Q: The target is a nuclear transport factor 2 family protein from Mesorhizobium sp.

Target sequence: MEAQVRKLFERYEQQLAGDADMDEVASAYACAFIAASPAGVMVGKNDDQLRQVMEQGYAHYRAIGMKEMRIRAVRVSPIDEHHCVAHVAWTSSYARKDRPDVTIDFDVHYLVQKLGGEPKIFGWVSGDEQEVLRKHGVV

Starting binder sequence: SKIKAIPFFELIFDLMLANRPAWEEAQKRIEKVKKENDEDSEEAKEEIKEILDEVFEKAFDYLEELLQ

Folding the sequences together gives this model.
Amino acid sequence: MEAQVRKLFERYEQQLAGDADMDEVASAYACAFIAASPAGVMVGKNDDQLRQVMEQGYAHYRAIGMKEMRIRAVRVSPIDEHHCVAHVAWTSSYARKDRPDVTIDFDVHYLVQKLGGEPKIFGWVSGDEQEVLRKHGVV
Amino acid sequence: SKIKAIPFFELIFDLMLANRPAWEEAQKRIEKVKKENDEDSEEAKEEIKEILDEVFEKAFDYLEELLQ
Repeated sequence: MEAQVRKLFERYEQQLAGDADMDEVASAYACAFIAASPAGVMVGKNDDQLRQVMEQGYAHYRAIGMKEMRIRAVRVSPIDEHHCVAHVAWTSSYARKDRPDVTIDFDVHYLVQKLGGEPKIFGWVSGDEQEVLRKHGVV
Repeated sequence: SKIKAIPFFELIFDLMLANRPAWEEAQKRIEKVKKENDEDSEEAKEEIKEILDEVFEKAFDYLEELLQ
């Protein structure tokens, strides 16, 4: 399972580096999922409305200068034969007009299920304030 | 916590969570459109697109300012 989970995120990174194909991005997710952060919890359904929401949201990220998303590391914590947590360290970069690019490091912890087909994300935890503080040099 | 730039779905859900009242209002507007129209109609799809554009523009105005 770990190898297939690593390939899942490699494919995801590749999609985010180019023009994203929303159907391919959505295929990495289960039919339903939970998004959690310190701001709260939200349930998502992997349907046509979500696809539209994601397409429009992604277009806005590109409009503010989003260039790429890169994985720095993947660590897999098994739960059982079919489930794991994928701890993914990301770096995003944004272009700015006549100024240096901005990069932001952050972690997302994904709940992943593999039953017989491709692995699917069915939830995640994001928004690590301590990670922001580490990035900004709390030494 | 300030803005967290995370992968595609996660970034969008983070924006929605950070702007929950605006998203809840947008959801109400979308449900009204679906109730009053065939949700597969071109008219309904365009109206929903406009609602989403509006809420995203508001959310990204704030984010854009922080990145500058």

A: All structures here are computed rather than measured, as is every verdict on whether a change strengthens, weakens or maintains binding.

Q: The first variant changes the binder's leucine 11 to methionine and aspartate 53 to serine. Leu11, in the first helix, rests on the target's Tyr61, while Asp53, in the third, hydrogen-bonds to its Gln56. What happens?

A: The predicted effect is negative, so the starting design remains the baseline. The binder repositions, Met11 meets the target's Glu129, and Ser53 only grazes Gln56, perhaps being too short to bond. Either replacement could be responsible.

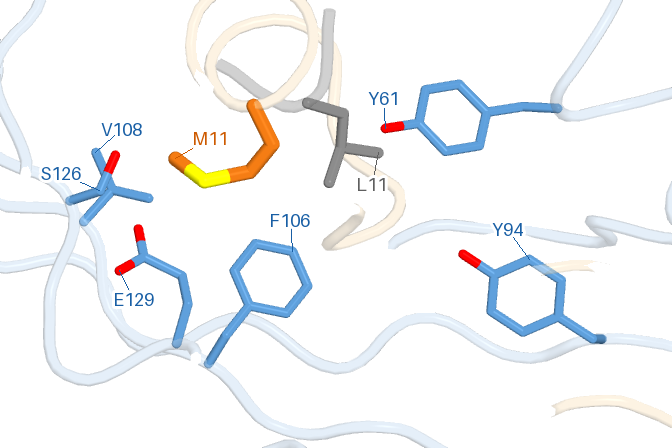
Leucine 11 to methionine near the target's Tyr61 and Glu129, with the old side chain gray, the new one orange and target residues blue. Throughout, dashed lines are the polar contacts of just the one model drawn; the text follows the consensus of the predictions, so the two can differ.

Q: What about methionine 16 to phenylalanine, in the first helix, where the binder touches the target's Met42?

A: No real change is predicted, and the baseline stays. Phe16 keeps Met42 and adds the target's Val53, but the binder moves and its Pro7 loses the target's Trp90 and Phe106. Gains and losses may cancel.

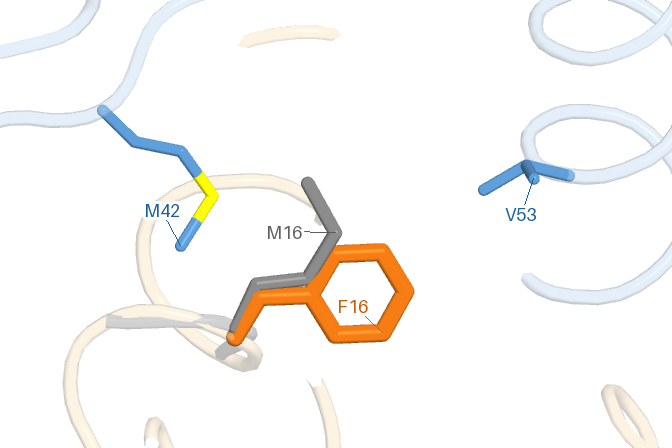
Methionine 16 to phenylalanine, with the target's Met42 and Val53.

Q: The binder's Phe56, in the third helix, lies across the target's helical Val53, Gln56, Gly57 and His60. How does phenylalanine 56 to methionine fare?

A: It is expected to hurt. Methionine retains Val53 and Gln56 but gives up Gly57 and His60. A flat ring probably covers the shallow surface over the glycine better than a flexible chain does.

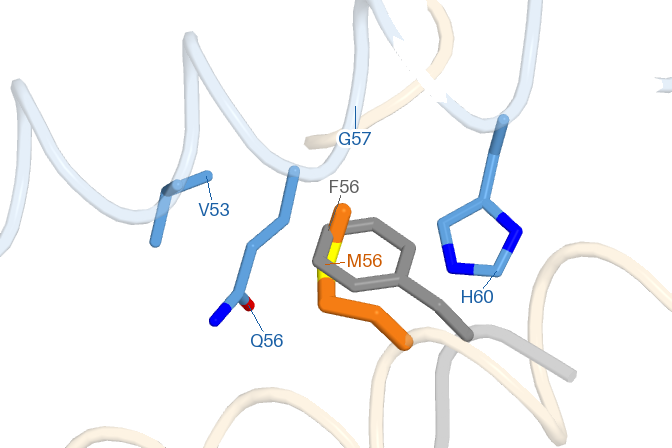
Phenylalanine 56 to methionine, with the target's Val53, Gln56, Gly57 and His60.

Q: Farther along that binder helix, Leu63 touches the target's Tyr61 and Ile64. What does leucine 63 to phenylalanine do?

A: Predicted binding is about the same, so leucine stays. The ring keeps both partners and reaches the target's Tyr94, an added contact that brings no evident benefit.

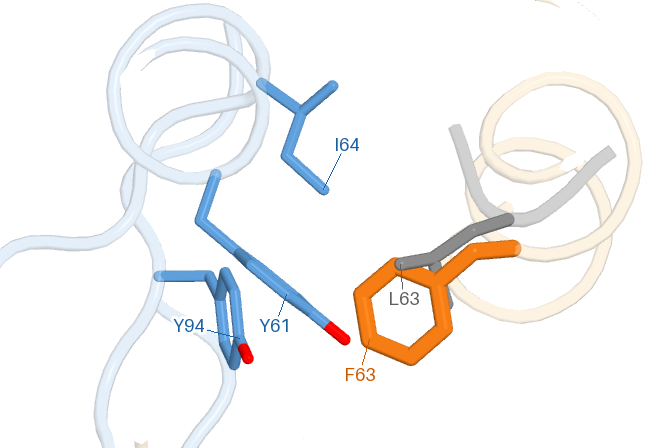
Leucine 63 to phenylalanine, with the target's Tyr61, Ile64 and Tyr94.

Q: Next is phenylalanine 9 to valine, in the first helix. This binder ring nestles among the target's Val25, Ala26, Tyr29, Phe33, Leu50 and Met54, and its backbone hydrogen-bonds to Tyr12.

A: The predicted effect is neutral, and the baseline is unchanged. Valine keeps the backbone bond and touches Tyr29 and Met54. Despite its many neighbours, the large ring seems dispensable.

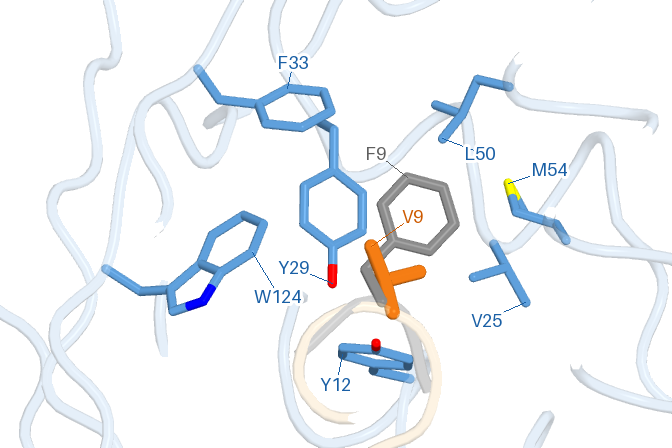
Phenylalanine 9 to valine, with target residues including Tyr12, Tyr29, Phe33 and Met54.

Q: Suppose a variant combines leucine 52 to serine with glutamine 68 to arginine. The binder's Leu52 sits against the target's Gln52, Val53 and Gln56, and the backbone of its terminal Gln68 bonds to the target's Arg96 and Arg99.

A: This is expected to be a much weaker binder, and its placement is too uncertain to describe contacts. Serine removes nonpolar surface, while arginine could bring positive charge near the target's arginines. Both are plausible causes, and neither is isolated.

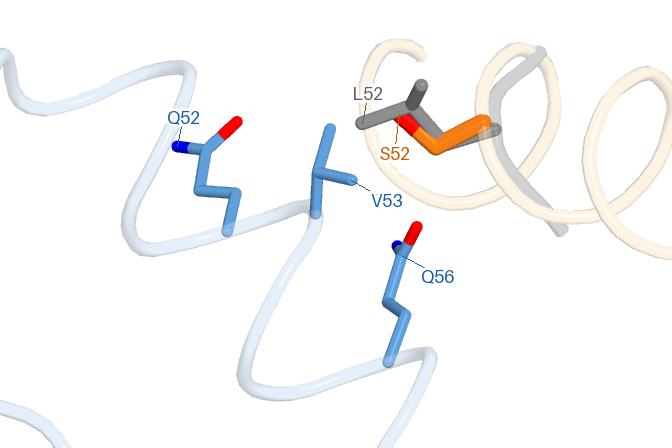
Leucine 52 to serine, with the target's Gln52, Val53 and Gln56.

Q: The binder's Glu10 hydrogen-bonds to the target's Tyr12 and Tyr29 and lies against Val108, Tyr110 and Trp124. Its Arg20 bonds to the backbone of the target's Val41. What comes of glutamate 10 to aspartate with arginine 20 to histidine?

A: The pair is expected to hurt, and no trustworthy arrangement of the complex emerges. Both new side chains are shorter and might fail to reach the old partners, though their effects cannot be separated.

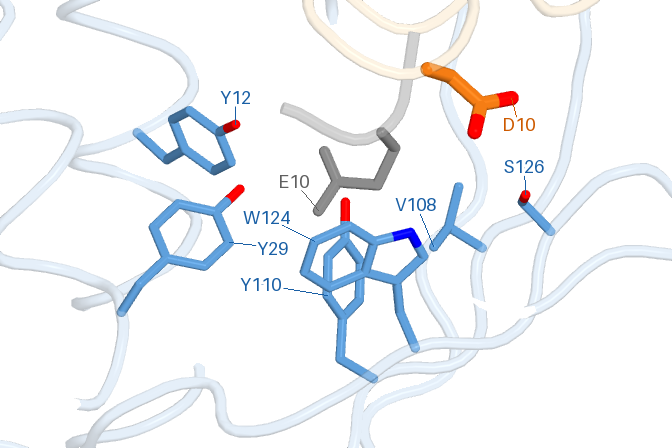
Glutamate 10 to aspartate, with the variant overlaid on the earlier design's pose near the target's Tyr12, Tyr29 and Tyr110.

Q: How about tryptophan's larger ring, in phenylalanine 8 to tryptophan? The binder's Phe8, in the first helix, is surrounded by the target's Tyr12, Leu16, Met22, Met54 and Tyr58.

A: The predicted effect is negative. Tryptophan loses Tyr12 while adding the target's Gly57, Tyr61 and Met69, and the neighbouring binder Phe9 loses the target's Val25. The extra bulk may disturb how the helix seats.

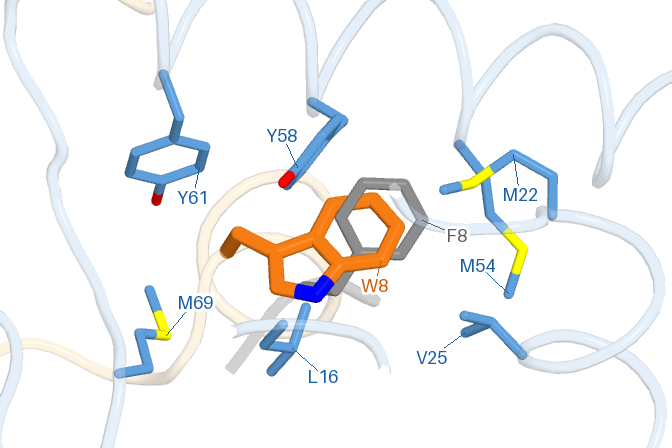
Phenylalanine 8 to tryptophan, with target residues including Leu16, Met54, Tyr58 and Tyr61.

Q: And phenylalanine 8 to tyrosine together with phenylalanine 56 to methionine? These binder rings occupy that same pocket and the patch around the target's Gly57.

A: A weaker binder is expected. Tyr8 touches only the target's Met69, and the binder's Met56 only the target's Val53. A hydroxyl may suit the largely nonpolar pocket poorly, but methionine is already unfavorable alone, so tyrosine's share is unclear.

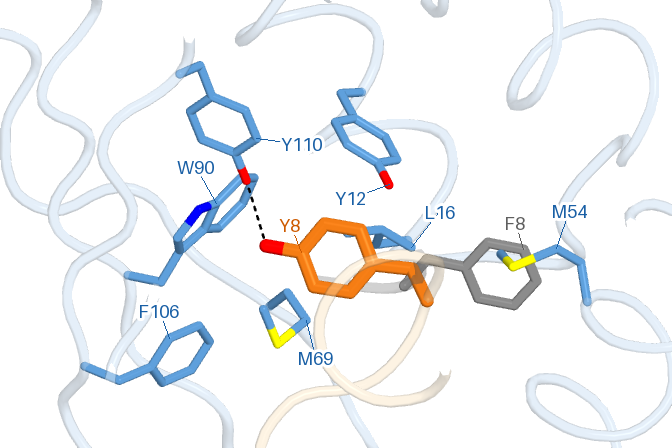
Phenylalanine 8 to tyrosine, with target residues including Tyr12, Leu16, Met54 and Met69.

Q: Another variant has lysine 4 to asparagine and arginine 20 to tyrosine. Lys4, in the binder's opening loop, touches the target's Gly127 and bonds to the backbone of Asp128. Arg20, in the second helix, bonds to the backbone of the target's Val41.

A: Together they are expected to hurt. The binder sits differently, with Asn4 brushing the target's Gly18 and Tyr20 leaning on its Met42. Both original hydrogen bonds disappear, and the binder's Phe8 loses the target's Met22 and Met54. Which replacement drives this is unresolved.

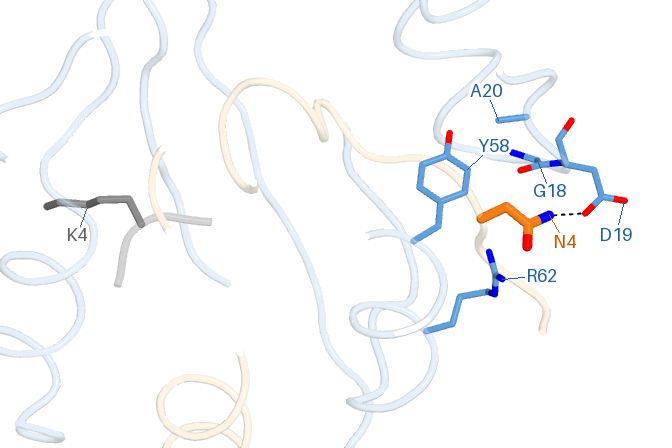
Lysine 4 to asparagine, with the old binder overlaid on the new pose near the target's Gly18, Asp19 and Ala20.

Q: What about lysine 4 to alanine with phenylalanine 9 to valine? That removes the binder side chains beside the target's Gly127 and Asp128 and in the pocket by its Tyr29 and Phe33.

A: The predicted effect is positive, and this variant becomes the baseline. Ala4 touches the target's Leu133 and makes a backbone hydrogen bond to Tyr94, while Val9 retains Tyr12 and Tyr29. The backbone of the binder's Ile6 also bonds to the target's Tyr61, suggesting a better seated loop. Valine alone is neutral, so the gain may come from alanine or from the combination.

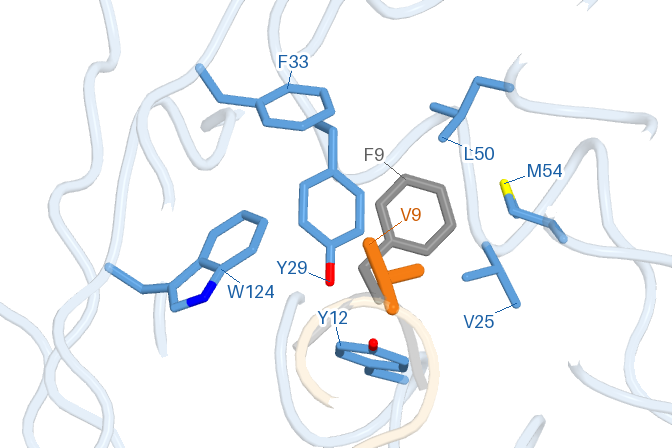
Phenylalanine 9 to valine, with target residues including Tyr12, Val25, Tyr29 and Phe33.

Q: In that loop, the binder's Ala5 touches Ile104 and Phe106 on a target strand. What does alanine 5 to glycine do?

A: It is expected to help, and the baseline now carries Ala4, Gly5 and Val9. Glycine itself makes only faint contact, but the binder's Lys2 now reaches the target's Phe106, and Ala4 settles against the target's Tyr94. Losing the methyl group may give the loop room or flexibility to fit better.

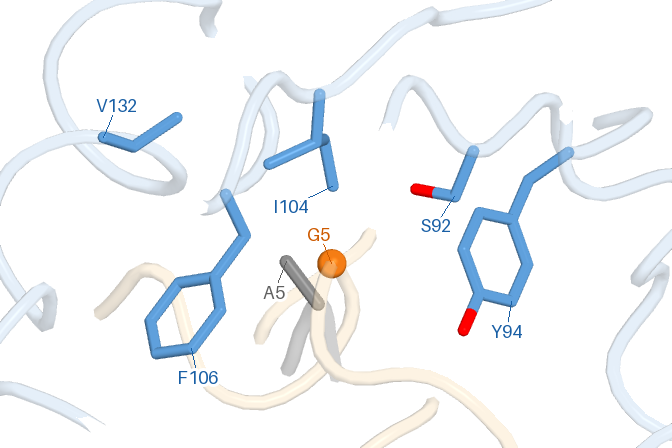
Alanine 5 to glycine, with target residues including Tyr94, Ile104 and Phe106.

Q: In this baseline, the binder's Leu63 touches only the target's Ile64. How does leucine 63 to valine compare?

A: Binding is predicted to hold steady, so leucine is retained. Valine still reaches Ile64. Given the earlier phenylalanine result, this position appears to accept nonpolar side chains of quite different sizes.

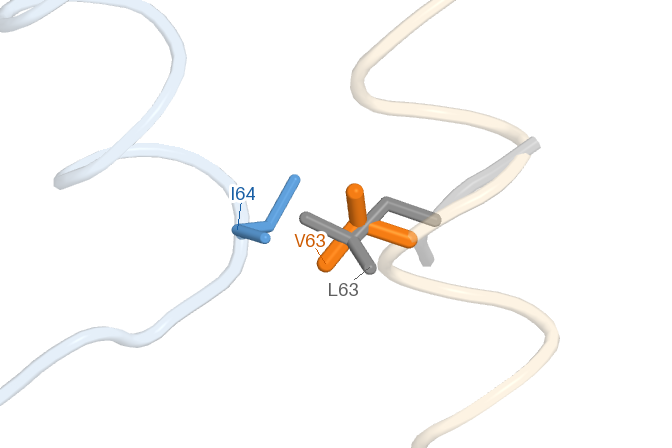
Leucine 63 to valine, with the target's Ile64.

Q: Next come glutamate 10 to tyrosine and glutamate 57 to glutamine. The binder's Glu10 now hydrogen-bonds to the target's Tyr12, Tyr29 and Tyr110 and lies against Trp124, while its Glu57 just skims the target's His60.

A: The predicted effect is strongly negative. The binder is displaced, and Tyr10 meets the target's Tyr61 and Phe106 without the old bonds. The binder's Ala4 loses the target's Tyr94, while Gln57 still skims His60. Losing the carboxylate at position 10 is a plausible cause, though it is not tested alone.

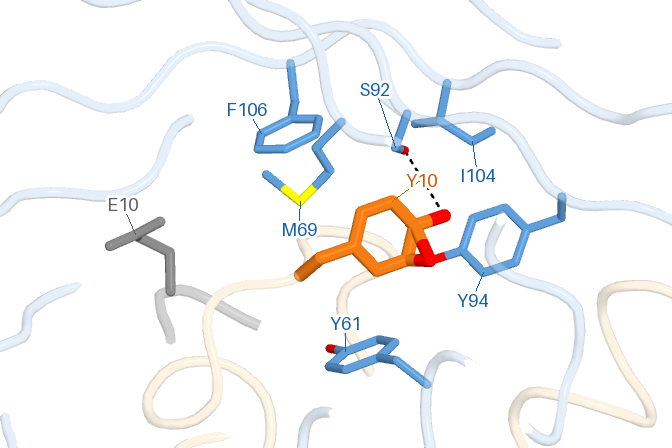
Glutamate 10 to tyrosine, with the old binder overlaid on the new pose near target residues including Tyr61 and Phe106.

Q: The binder's Ile3, in the opening loop, has only glancing contact with the target's Glu129 and Leu133. What follows from isoleucine 3 to methionine?

A: This variant is expected to be a weaker binder. Methionine makes fuller contact with Glu129, and the contacts offer no clear explanation for the decline.

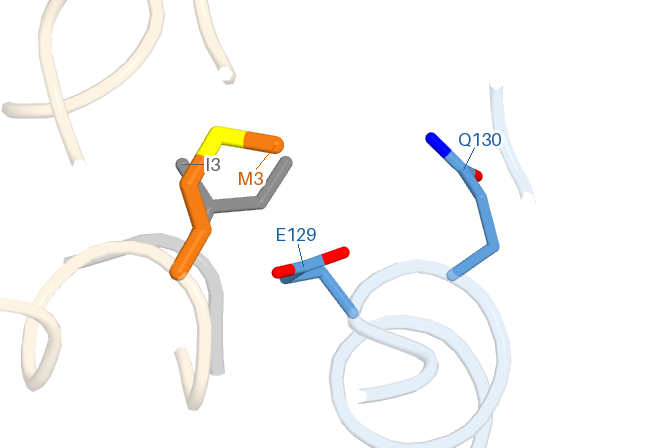
Isoleucine 3 to methionine, with the target's Glu129 and Gln130.

Q: What about aspartate 53 to asparagine? In the baseline, this binder residue hydrogen-bonds to the target's Gln56 and His60.

A: The replacement is expected to hurt. Asparagine keeps the His60 bond but loses Gln56. The two side chains are similar in size, so the carboxylate's charge or its ability to accept bonds at both oxygens probably matters. That would also fit the earlier variant containing serine here.

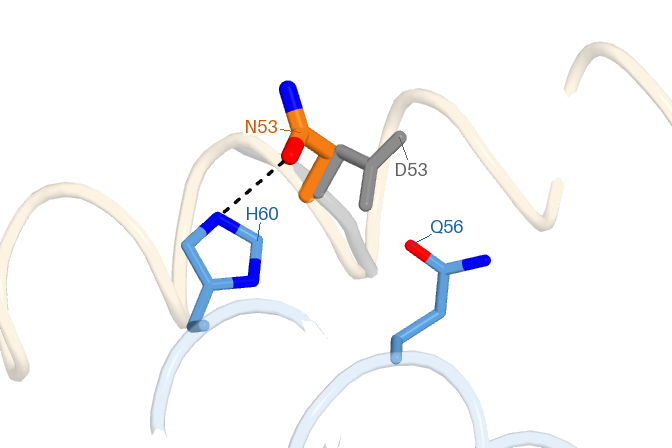
Aspartate 53 to asparagine, with the target's Gln56 and His60.

Q: Consider glutamate 10 to leucine with leucine 11 to isoleucine. The binder's Glu10 bonds to the target's Tyr12, Tyr29 and Tyr110, and its Leu11 rests on the target's Tyr61.

A: A much weaker binder is expected. Ile11 keeps Tyr61, but Leu10 touches only the target's Ser126, and the binder moves, losing its loop's bonds to the target's Tyr61 and Tyr94. Leucine cannot hydrogen-bond to the tyrosine hydroxyls, which may explain much of this, although the second replacement prevents firm attribution.

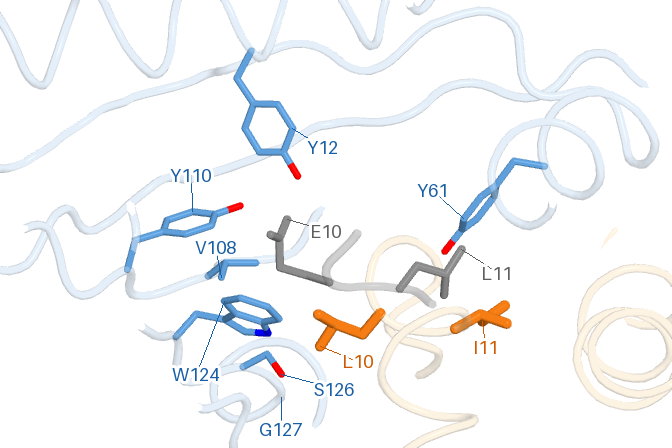
Glutamate 10 to leucine and leucine 11 to isoleucine, with target residues including Tyr12, Tyr61, Tyr110 and Ser126.

Q: The binder's Ile6 touches the target's Phe106 and makes a backbone bond to its Tyr61. How does isoleucine 6 to valine fare?

A: The predicted effect is negligible, and the baseline stands. Valine keeps Phe106, though the Tyr61 bond is absent. A smaller branched side chain seems sufficient, and that bond appears dispensable.

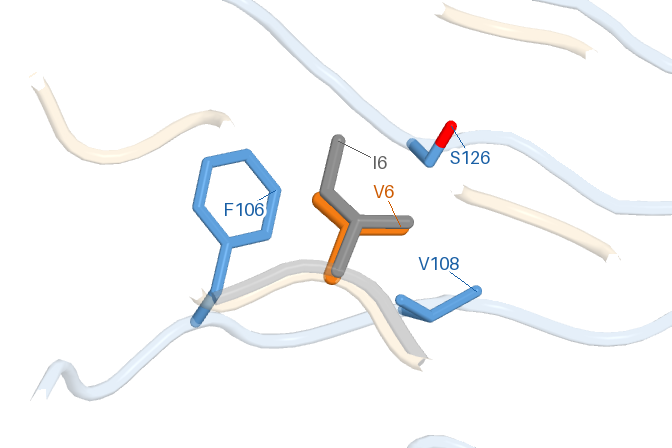
Isoleucine 6 to valine, with the target's Phe106, Val108 and Ser126.

Q: What happens with phenylalanine 56 to proline, where the binder's ring covers the target's Val53, Gln56, Gly57 and His60?

A: It is expected to hurt badly, and the binder cannot be placed reliably. Proline removes the aromatic surface and lacks the backbone hydrogen-bond donor a helix needs, so it may disrupt both the contact and the third helix.

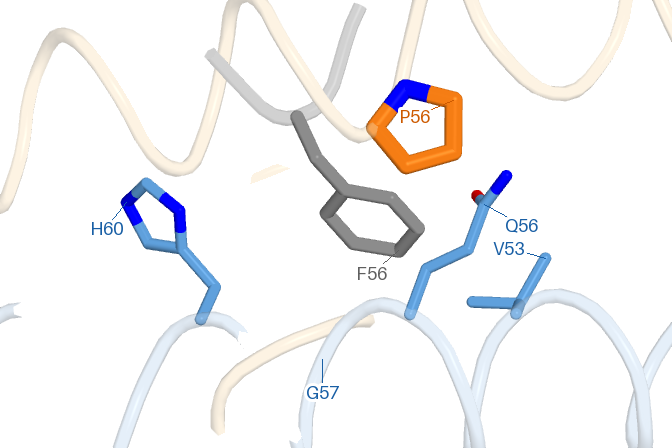
Phenylalanine 56 to proline, with the target's Val53, Gln56, Gly57 and His60.

Q: Which design comes out best overall?

A: The one carrying lysine 4 to alanine, alanine 5 to glycine and phenylalanine 9 to valine. It is predicted to be a far stronger binder than the start, with a confidently modelled interface.

Final binder sequence: SKIAGIPFVELIFDLMLANRPAWEEAQKRIEKVKKENDEDSEEAKEEIKEILDEVFEKAFDYLEELLQ

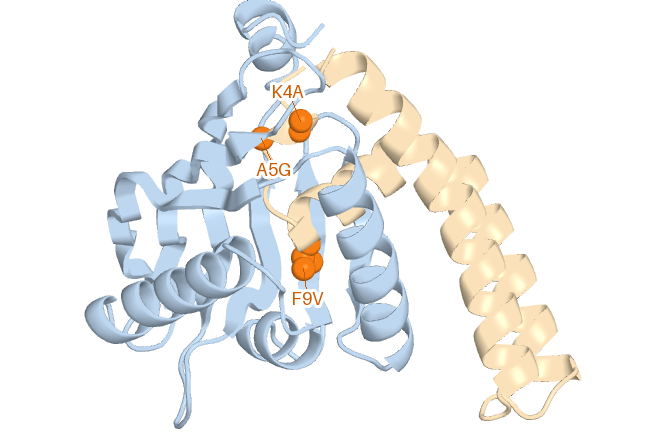
The whole final complex, with the target pale blue, the binder pale orange and side chains that differ from the start as orange spheres.

Q: So what does this target want from a binder?

A: The predictions favor small residues at binder positions 4 and 5, near the target's Tyr94 and Phe106. In the first helix, they favor phenylalanine at 8 for the pocket around the target's Leu16, Met54 and Tyr58, and glutamate at 10 for its Tyr12, Tyr29 and Tyr110. Valine suffices at 9. Every variant altering Glu10 or Arg20 fares worse, though always alongside another replacement. The binder's Phe13 and Leu17 cover the strand around the target's Met42, and its Asp14 bonds to the target's Ser126, but these are untested.

In the third helix, the predictions favor phenylalanine at 56 over the target's Gly57 and aspartate at 53 for its Gln56 and His60, with less certain support for leucine at 52. Binder positions 6, 16 and 63 tolerate the nonpolar alternatives tried. The predictions argue against methionine at 3, tryptophan at 8, asparagine at 53, and methionine or proline at 56. Added bulk brings no predicted gain here, even when it makes new contacts.